# Side-chain replacements in a minibinder against an Enterobacter antirestriction protein

The starting design was a 68-residue minibinder that lay with two helices against an antirestriction protein from the Enterobacter cloacae complex. All structures and binding outcomes described here are computed predictions, with no affinity measurements behind them.

Target sequence: MENITPGPVTASRVPDELRAGFWSRHIGTAPQWYALEHHIQDTMTRMSPGYRPGHWHYCTLSNGGIFILPDAAEDTLWPMCNTLFGRDACLSTPAAGMTASLMTYALQAYQTESDTLIGHYHRLRAFIVQHPEAQDILSLIDAGQTT

Starting binder sequence: MSKKKLSKKEKRRKKIAQLIFILFPIELLVRYYFKRKRRGEDDEETKQVLRIIKDLIKNAKKIFKELL

This is the structural model for those sequences.
Amino acid sequence: MENITPGPVTASRVPDELRAGFWSRHIGTAPQWYALEHHIQDTMTRMSPGYRPGHWHYCTLSNGGIFILPDAAEDTLWPMCNTLFGRDACLSTPAAGMTASLMTYALQAYQTESDTLIGHYHRLRAFIVQHPEAQDILSLIDAGQTT
Amino acid sequence: MSKKKLSKKEKRRKKIAQLIFILFPIELLVRYYFKRKRRGEDDEETKQVLRIIKDLIKNAKKIFKELL
């Protein structure tokens, strides 16, 4: 087992040949695990005007977490909105994916009382706080401070 | 542009809804934290969960202050 101490969490893109079985490997003990990607894309549809469902890329985190992101240029900016908090941000492709993933983990963990999904929630959140767009992401998700 | 000015009552109701929304991940994380502690898993992951709980509580306190 490698170092799980406070070094930075790193992300790795899952290559295309390893996409099969990704969801069962990482969340297969969670209720409705087979629908999680669809729910993440639904979250993105609700949060980002003009988004259309499509191909997403999968990422793993060095702390055991996961997230997914749209198939778009990394520096594409996505308008993201959470009307409950009255917050808007323009996020890069990875940041938008992290936001949609984290929001979905929280909601589905609540609905299903899934320890697996709340585990993925905290692992992804640990990665998000290191990200340059952390303030914008967290303002949308849990009412963190914005500028 | 399309955003309407919220009344005082609507602002208050929205703040209450925000508070409720942030409290449910806190509840789940606290249960998760104590499950790990009962299993003897007092490792860096468990400490990270506690840090996240504290962050969310800080955010909840901020929302609560805005209600007062």
């Amino acid at each position: 087992m490698e170092n799980i101490t406070p070094g930075p969490v790193t992300a790795s893109r899952v290559p295309d040949e390893l996409r099969a079985g990704f969801w069962s490997r990482h969340i297969g003990t969670a209720p409705q695990w087979y629908a999680l990607e669809h729910h993440i894309q639904d979250t993105m549809t609700r949060m980002s005007p003009g988004y259309r469902p499509g191909h997403w890329h999968y990422c793993t985190l060095s702390n055991g977490g996961i997230f997914i992101l749209p198939d778009a240029a990394e520096d594409t900016l996505w308008p993201m909105c959470n009307t409950l908090f009255g917050r808007d941000a323009c996020l890069s492709t990875p940041a938008a994916g992290m936001t949609a993933s984290l929001m979905t983990y929280a909601l589905q963990a609540y609905q299903t009382e899934s320890d697996t999904l709340i585990g993925h929630y905290h692992r992804l959140r640990a990665f998000i706080v290191q990200h340059p767009e952390a303030q914008d992401i967290l303002s949308l998700i849990d009412a963190g401070q914005t500028t | 542009m399309s955003k309407k000015k919220l009344s005082k009552k609507e602002k208050r109701r929205k703040k209450i809804a925000q508070l409720i929304f942030i409290l449910f991940p806190i509840e789940l994380l606290v249960r998760y934290y104590f499950k790990r502690k009962r299993r003897g898993e007092d490792d860096e992951e468990t400490k990270q969960v506690l840090r996240i709980i504290k962050d969310l509580i800080k955010n909840a306190k901020k929302i609560f202050k805005e209600l007062l």

Binder helix 1 ran from the target's T83–F85 loop across a largely hydrophobic helical surface that included L107, Y110, I118 and Y121. Helix 2 crossed target H122, R123 and R125 and reached target D142–Q145. Each variant was made from, and compared with, the best design up to that point, called the parent sequence.

## 1. Q48Y

Binder Q48, in helix 2, rested against target A126 and was replaced with tyrosine. The predicted result was a large deterioration in binding, and the parent was kept. The variant could not be placed reliably on the target. A rigid aromatic ring may have been too bulky for a site that accommodated flexible glutamine.

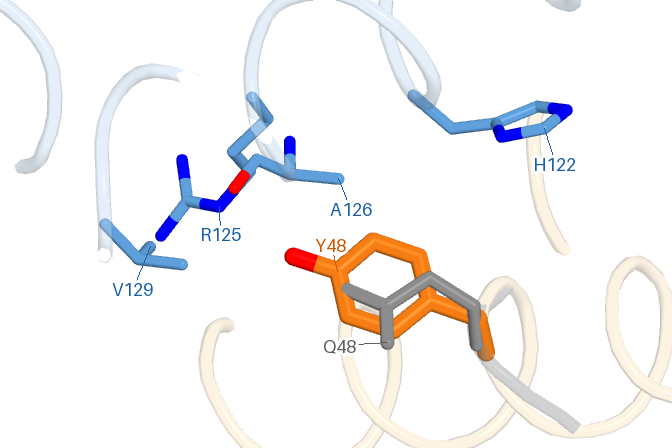
The Q48Y site near target H122, R125, A126 and V129, with the old side chain in gray, the new one in orange and target residues in blue. Here and below, any dashes link polar atoms that lie close in one sampled model; the description keeps to bonds found in a majority of the models.

## 2. E45Y and I52N

In binder helix 2, E45 hydrogen-bonded to target H122 and formed a salt bridge with target R123, while I52 lay against target H122 and R125. What followed from E45Y and I52N was a severe impairment of predicted binding. No dependable binding geometry emerged. Losing the carboxylate, shrinking a hydrophobic contact or both could have been responsible.

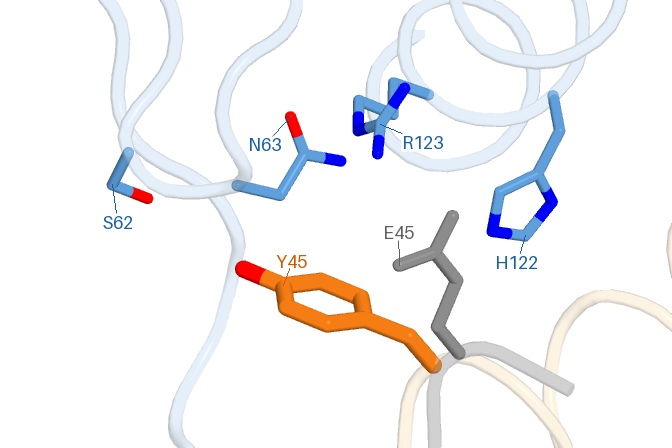
The E45Y site with target S62, N63, H122 and R123.

## 3. V49L and L56H

V49L and L56H altered two aliphatic residues of binder helix 2, which touched target H122 and D142, respectively. Predicted affinity showed a steep decline from the parent, and the position of the binder became uncertain. Leucine may have crowded H122, or histidine may have fitted poorly in place of leucine, but the effects were not separated.

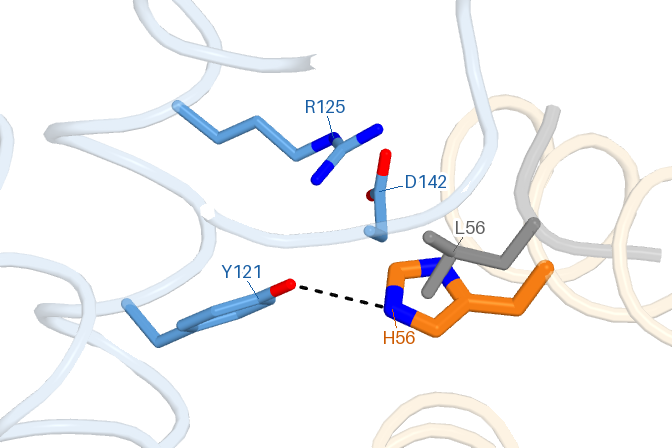
The L56H site with target Y121, R125 and D142.

## 4. R31H

Binder R31, in helix 1, formed a salt bridge with E113 in a target loop. The R31H variant was predicted to be a much worse binder. H31 made no consistent contact with the target, and binder E44 lost its contact with target I4. Histidine is shorter than arginine and mostly uncharged at neutral pH, so it probably could not stand in as a partner for E113.

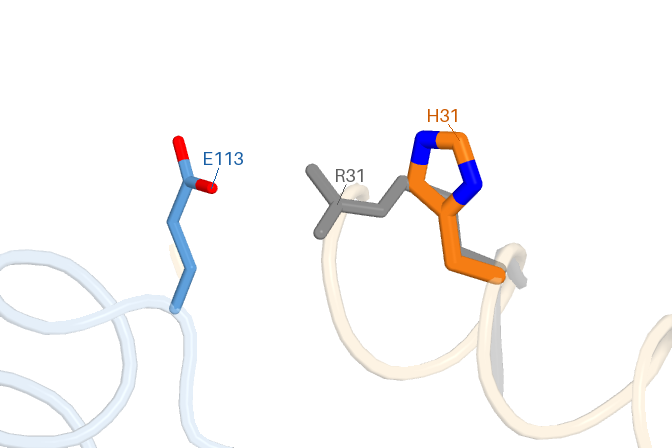
The R31H site with target E113.

## 5. L28A

L28A shortened a side chain of binder helix 1 that nestled among target A109, Y110 and I118. For this variant, the predicted affinity declined. Alanine reached only I118, and the salt bridge between binder D55 and target R125 was among the contacts lost elsewhere. Binder I22 and R31 gained contacts with target F85 and E113, respectively, but these apparently did not make up for the underfilled hydrophobic site.

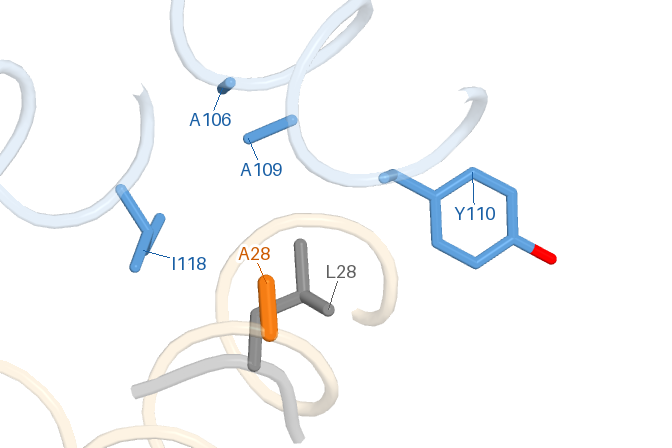
The L28A site with target A106, A109, Y110 and I118.

## 6. K62R

Binder K62, late in helix 2, leaned on target Q145. Where K62R was made, the modelled affinity climbed, and this variant became the parent sequence. Arginine kept the Q145 contact and added a hydrogen bond to the backbone of target A143. Its longer reach and extra hydrogen-bond donors probably suited this loop well enough to offset the nearby positive charge of target R87.

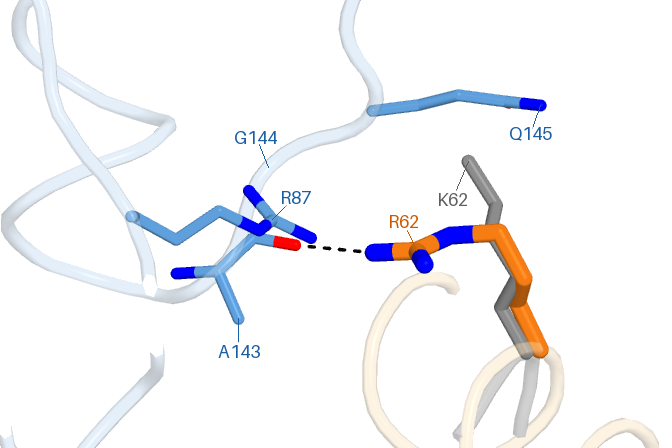
The K62R site with target R87, A143, G144 and Q145.

## 7. K14M

In the new parent, K14 of binder helix 1 hydrogen-bonded to the backbone of target T83 and lay along target F85 and G86. With K14M, predicted binding held about steady, and the replacement was not adopted. Methionine lost the hydrogen bond but retained the F85 and G86 contacts, suggesting that a long, flexible chain mattered more here than the amino group.

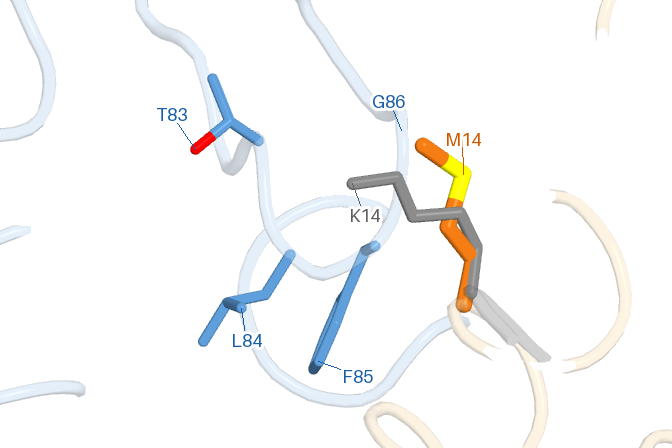
The K14M site with target T83, L84, F85 and G86.

## 8. K14M and I52E

K14M, beside target T83, F85 and G86, was combined with I52E, where the binder's isoleucine touched target H122 and R125. The pair impaired predicted binding. M14 again lacked the T83 hydrogen bond, while E52 stayed against H122 and R125. Binder Y32 gave up its contact with target D115 and gained a hydrogen bond to target R123. Because K14M alone had been neutral, the cost probably came from I52E or from the combination.

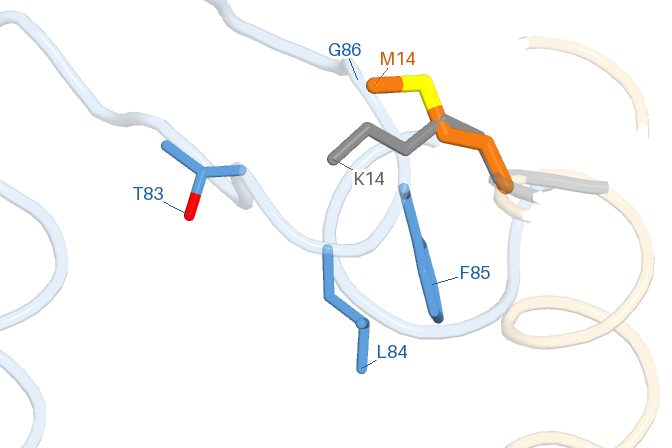
The K14M site in the double variant, with target T83, L84, F85 and G86.

## 9. I52M and L56I

Binder I52, against target H122 and R125, became methionine, and binder L56, against target D142, became isoleucine. The affinity prediction fell far below that of the parent, and no trustworthy arrangement of the complex was obtained. Both replacements preserved hydrophobicity, so side-chain shape may have mattered at one or both positions.

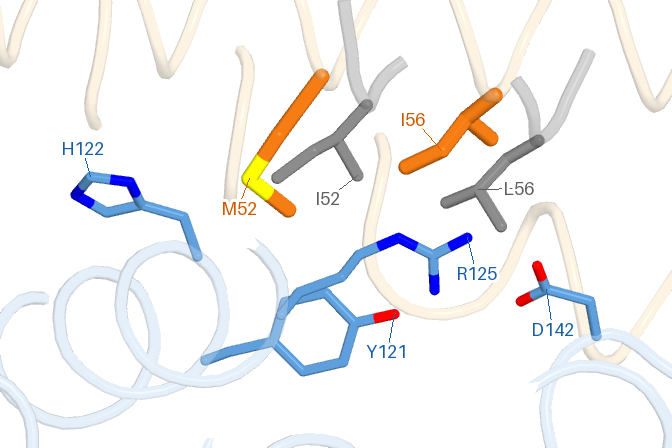
The I52M and L56I sites with target Y121, H122, R125 and D142.

## 10. P25M and R31K

P25M and R31K both fell in binder helix 1. In this parent, P25 only grazed target Y121, and R31 had only marginal contact with target E113. The variant was predicted to be a better binder and became the parent, carrying both replacements forward with K62R.

M25 lay against target A106 and Y121, K31 remained at the fringe of E113, and binder F21 lost contact with target L84. Methionine plausibly filled space that proline had left empty and restored a backbone hydrogen-bond donor to the helix. Lysine, unlike the earlier histidine, kept a long, positively charged side chain. Neither replacement was tested alone, so the gain belonged to the pair.

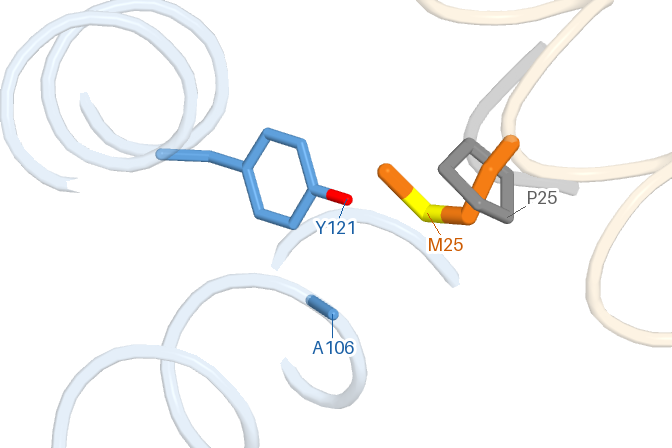
The P25M site with target A106 and Y121.

## 11. L28E and V49F

Binder L28 now contacted target A109, Y110, E113 and I118, and binder V49 still touched target H122. For the variant with L28E and V49F, predicted affinity declined sharply, and the binder had no well-defined placement. Glutamate would put a negative charge in a hydrophobic site beside E113, and phenylalanine could crowd H122. Either might have been sufficient.

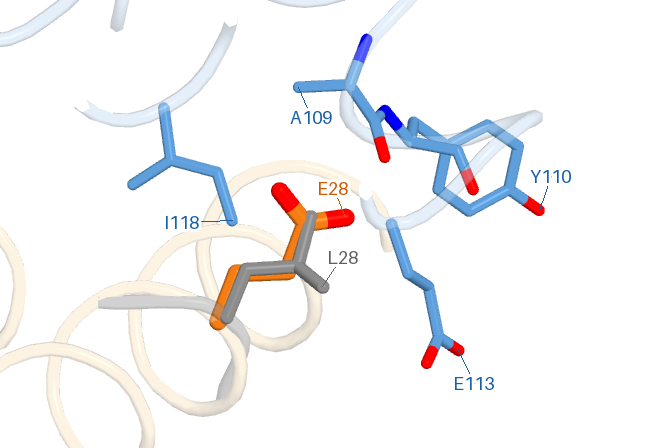
The L28E variant laid onto the earlier design's pose, with target A109, Y110, E113 and I118.

## 12. M1K

Binder M1, in the loop at the amino terminus, had no persistent contact with the target. Where M1K was made, the computed affinity slipped. Lysine did not engage the target either, and the contacts offered no explanation.

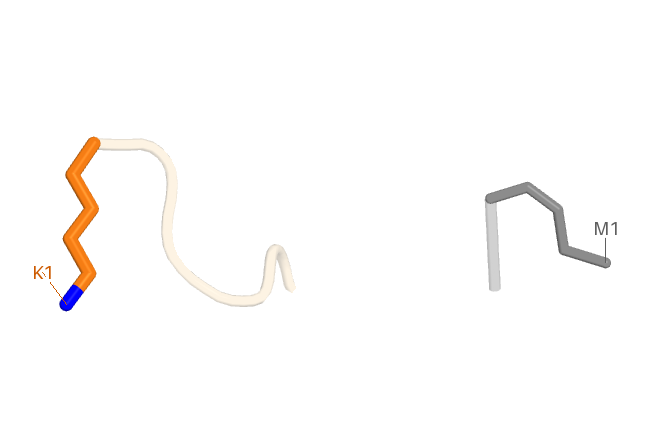
The M1K site, with the old binder laid onto the new pose and no target residue close enough to be drawn.

## 13. K14M

K14M was tested on the current parent, in which binder K14 still bonded to the target T83 backbone and touched F85 and G86. Predicted binding again held roughly level, and lysine was retained. As before, methionine preserved only the F85 and G86 contacts, supporting the inference that the hydrogen bond added little.

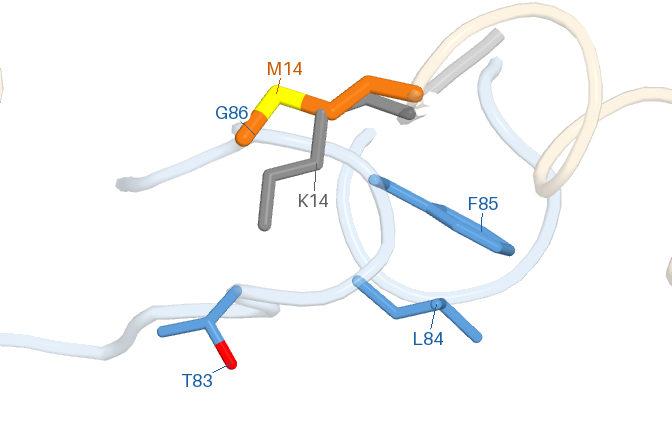
The K14M site on the later parent, with target T83, L84, F85 and G86.

## 14. F24L and N59H

F24 in binder helix 1 rested on target Y110, and N59 in helix 2 hydrogen-bonded to both the side chain and the backbone of target D142. What followed from F24L and N59H was weaker predicted binding. L24 still touched Y110, whereas H59 met target G144 and made no hydrogen bonds to D142. Binder R62 also lost its contact with target Q145. The disrupted polar contacts were a likely cause, although the smaller side chain at position 24 may have contributed.

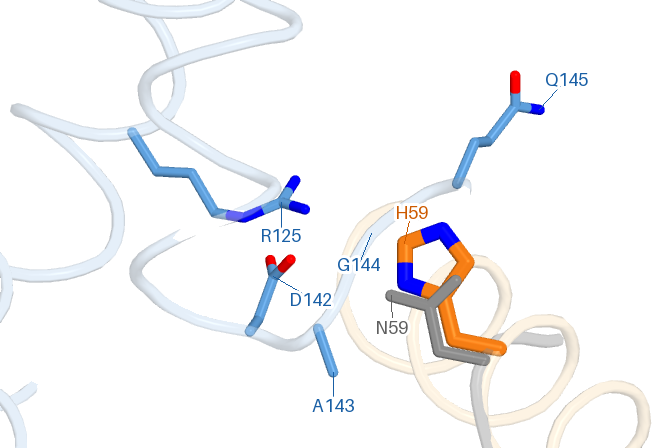
The N59H site with target R125, D142, A143, G144 and Q145.

## 15. I52E

I52E was made alone, replacing the binder isoleucine that lay against target H122 and R125. Predicted affinity showed no clear departure from the parent, which was kept. E52 maintained those contacts and hydrogen-bonded to the backbone of target A126. Elsewhere, binder Q18 exchanged its hydrogen bond to the target F85 backbone for bonds to R87 and the backbones of S139 and I141, and binder N59 lost its bond to the D142 side chain. Gains and losses may have cancelled. The decline in variant 8 could therefore have reflected the pairing with K14M or the different parent.

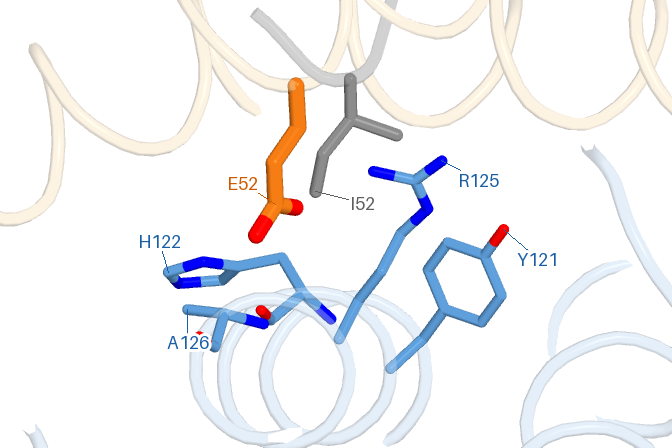
The I52E site with target Y121, H122, R125 and A126.

## 16. V49D and R62Q

V49D replaced the binder valine against target H122, and R62Q replaced the binder arginine that engaged target Q145 and the A143 backbone. The variant was predicted to be a far worse binder. D49 scarcely reached H122, and Q62 had no stable target contact. The binder shifted, with K14 and Q18 giving up contacts at target F85 and meeting L84 instead. Weakening both sites on helix 2 probably loosened the interface, though the share of each was unknown.

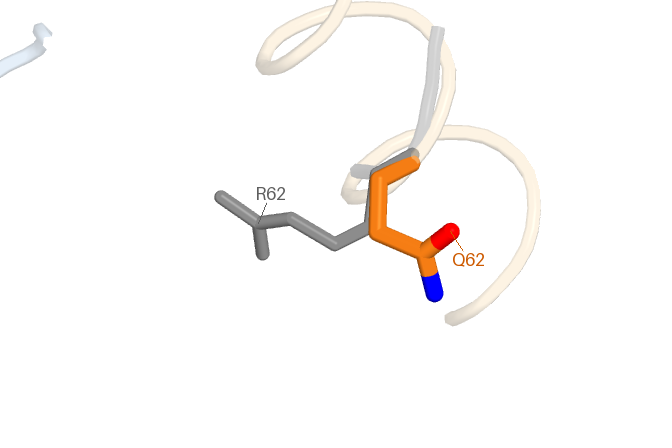
The R62Q site, with the old binder laid onto the new pose and no target residue close enough to be drawn.

## Final design and target preferences

The best design was variant 10, which differed from the start by P25M, R31K and K62R. Its interface was modelled with confidence, and it was predicted to bind far better than the starting design.

Final binder sequence: MSKKKLSKKEKRRKKIAQLIFILFMIELLVKYYFKRKRRGEDDEETKQVLRIIKDLIKNAKRIFKELL

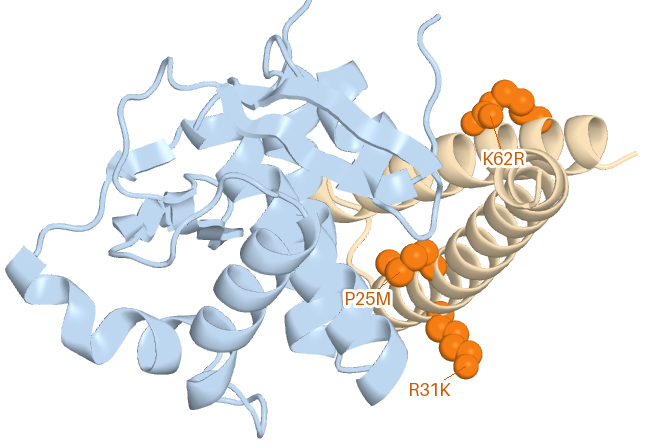
The final complex, with the target in pale blue, the binder in pale orange and the side chains that differ from the start as orange spheres.

On binder helix 1, the predictions favored hydrophobic side chains that filled the surface formed by target A106, A109, Y110, I118 and Y121. Leucine outperformed alanine at position 28, and methionine at 25 was favored together with lysine at 31. Position 31 appeared to need a long, positively charged residue near target E113, whereas position 14 accepted lysine or methionine. Binder F21, Y32 and K35 also contacted the target but were never varied.

On helix 2, the predictions favored arginine at 62 for reaching the target A143 backbone, and glutamine over tyrosine at 48. They also supported keeping E45 beside target H122 and R123, V49 against H122, and L56 and N59 at D142, although these were changed only in pairs. Position 52 tolerated glutamate as a lone replacement in the final parent, without benefit. The changes to avoid, on these predictions, were added bulk near target H122 and A126, a small or acidic residue at binder position 28, and the loss of polar contacts with target D142 and A143.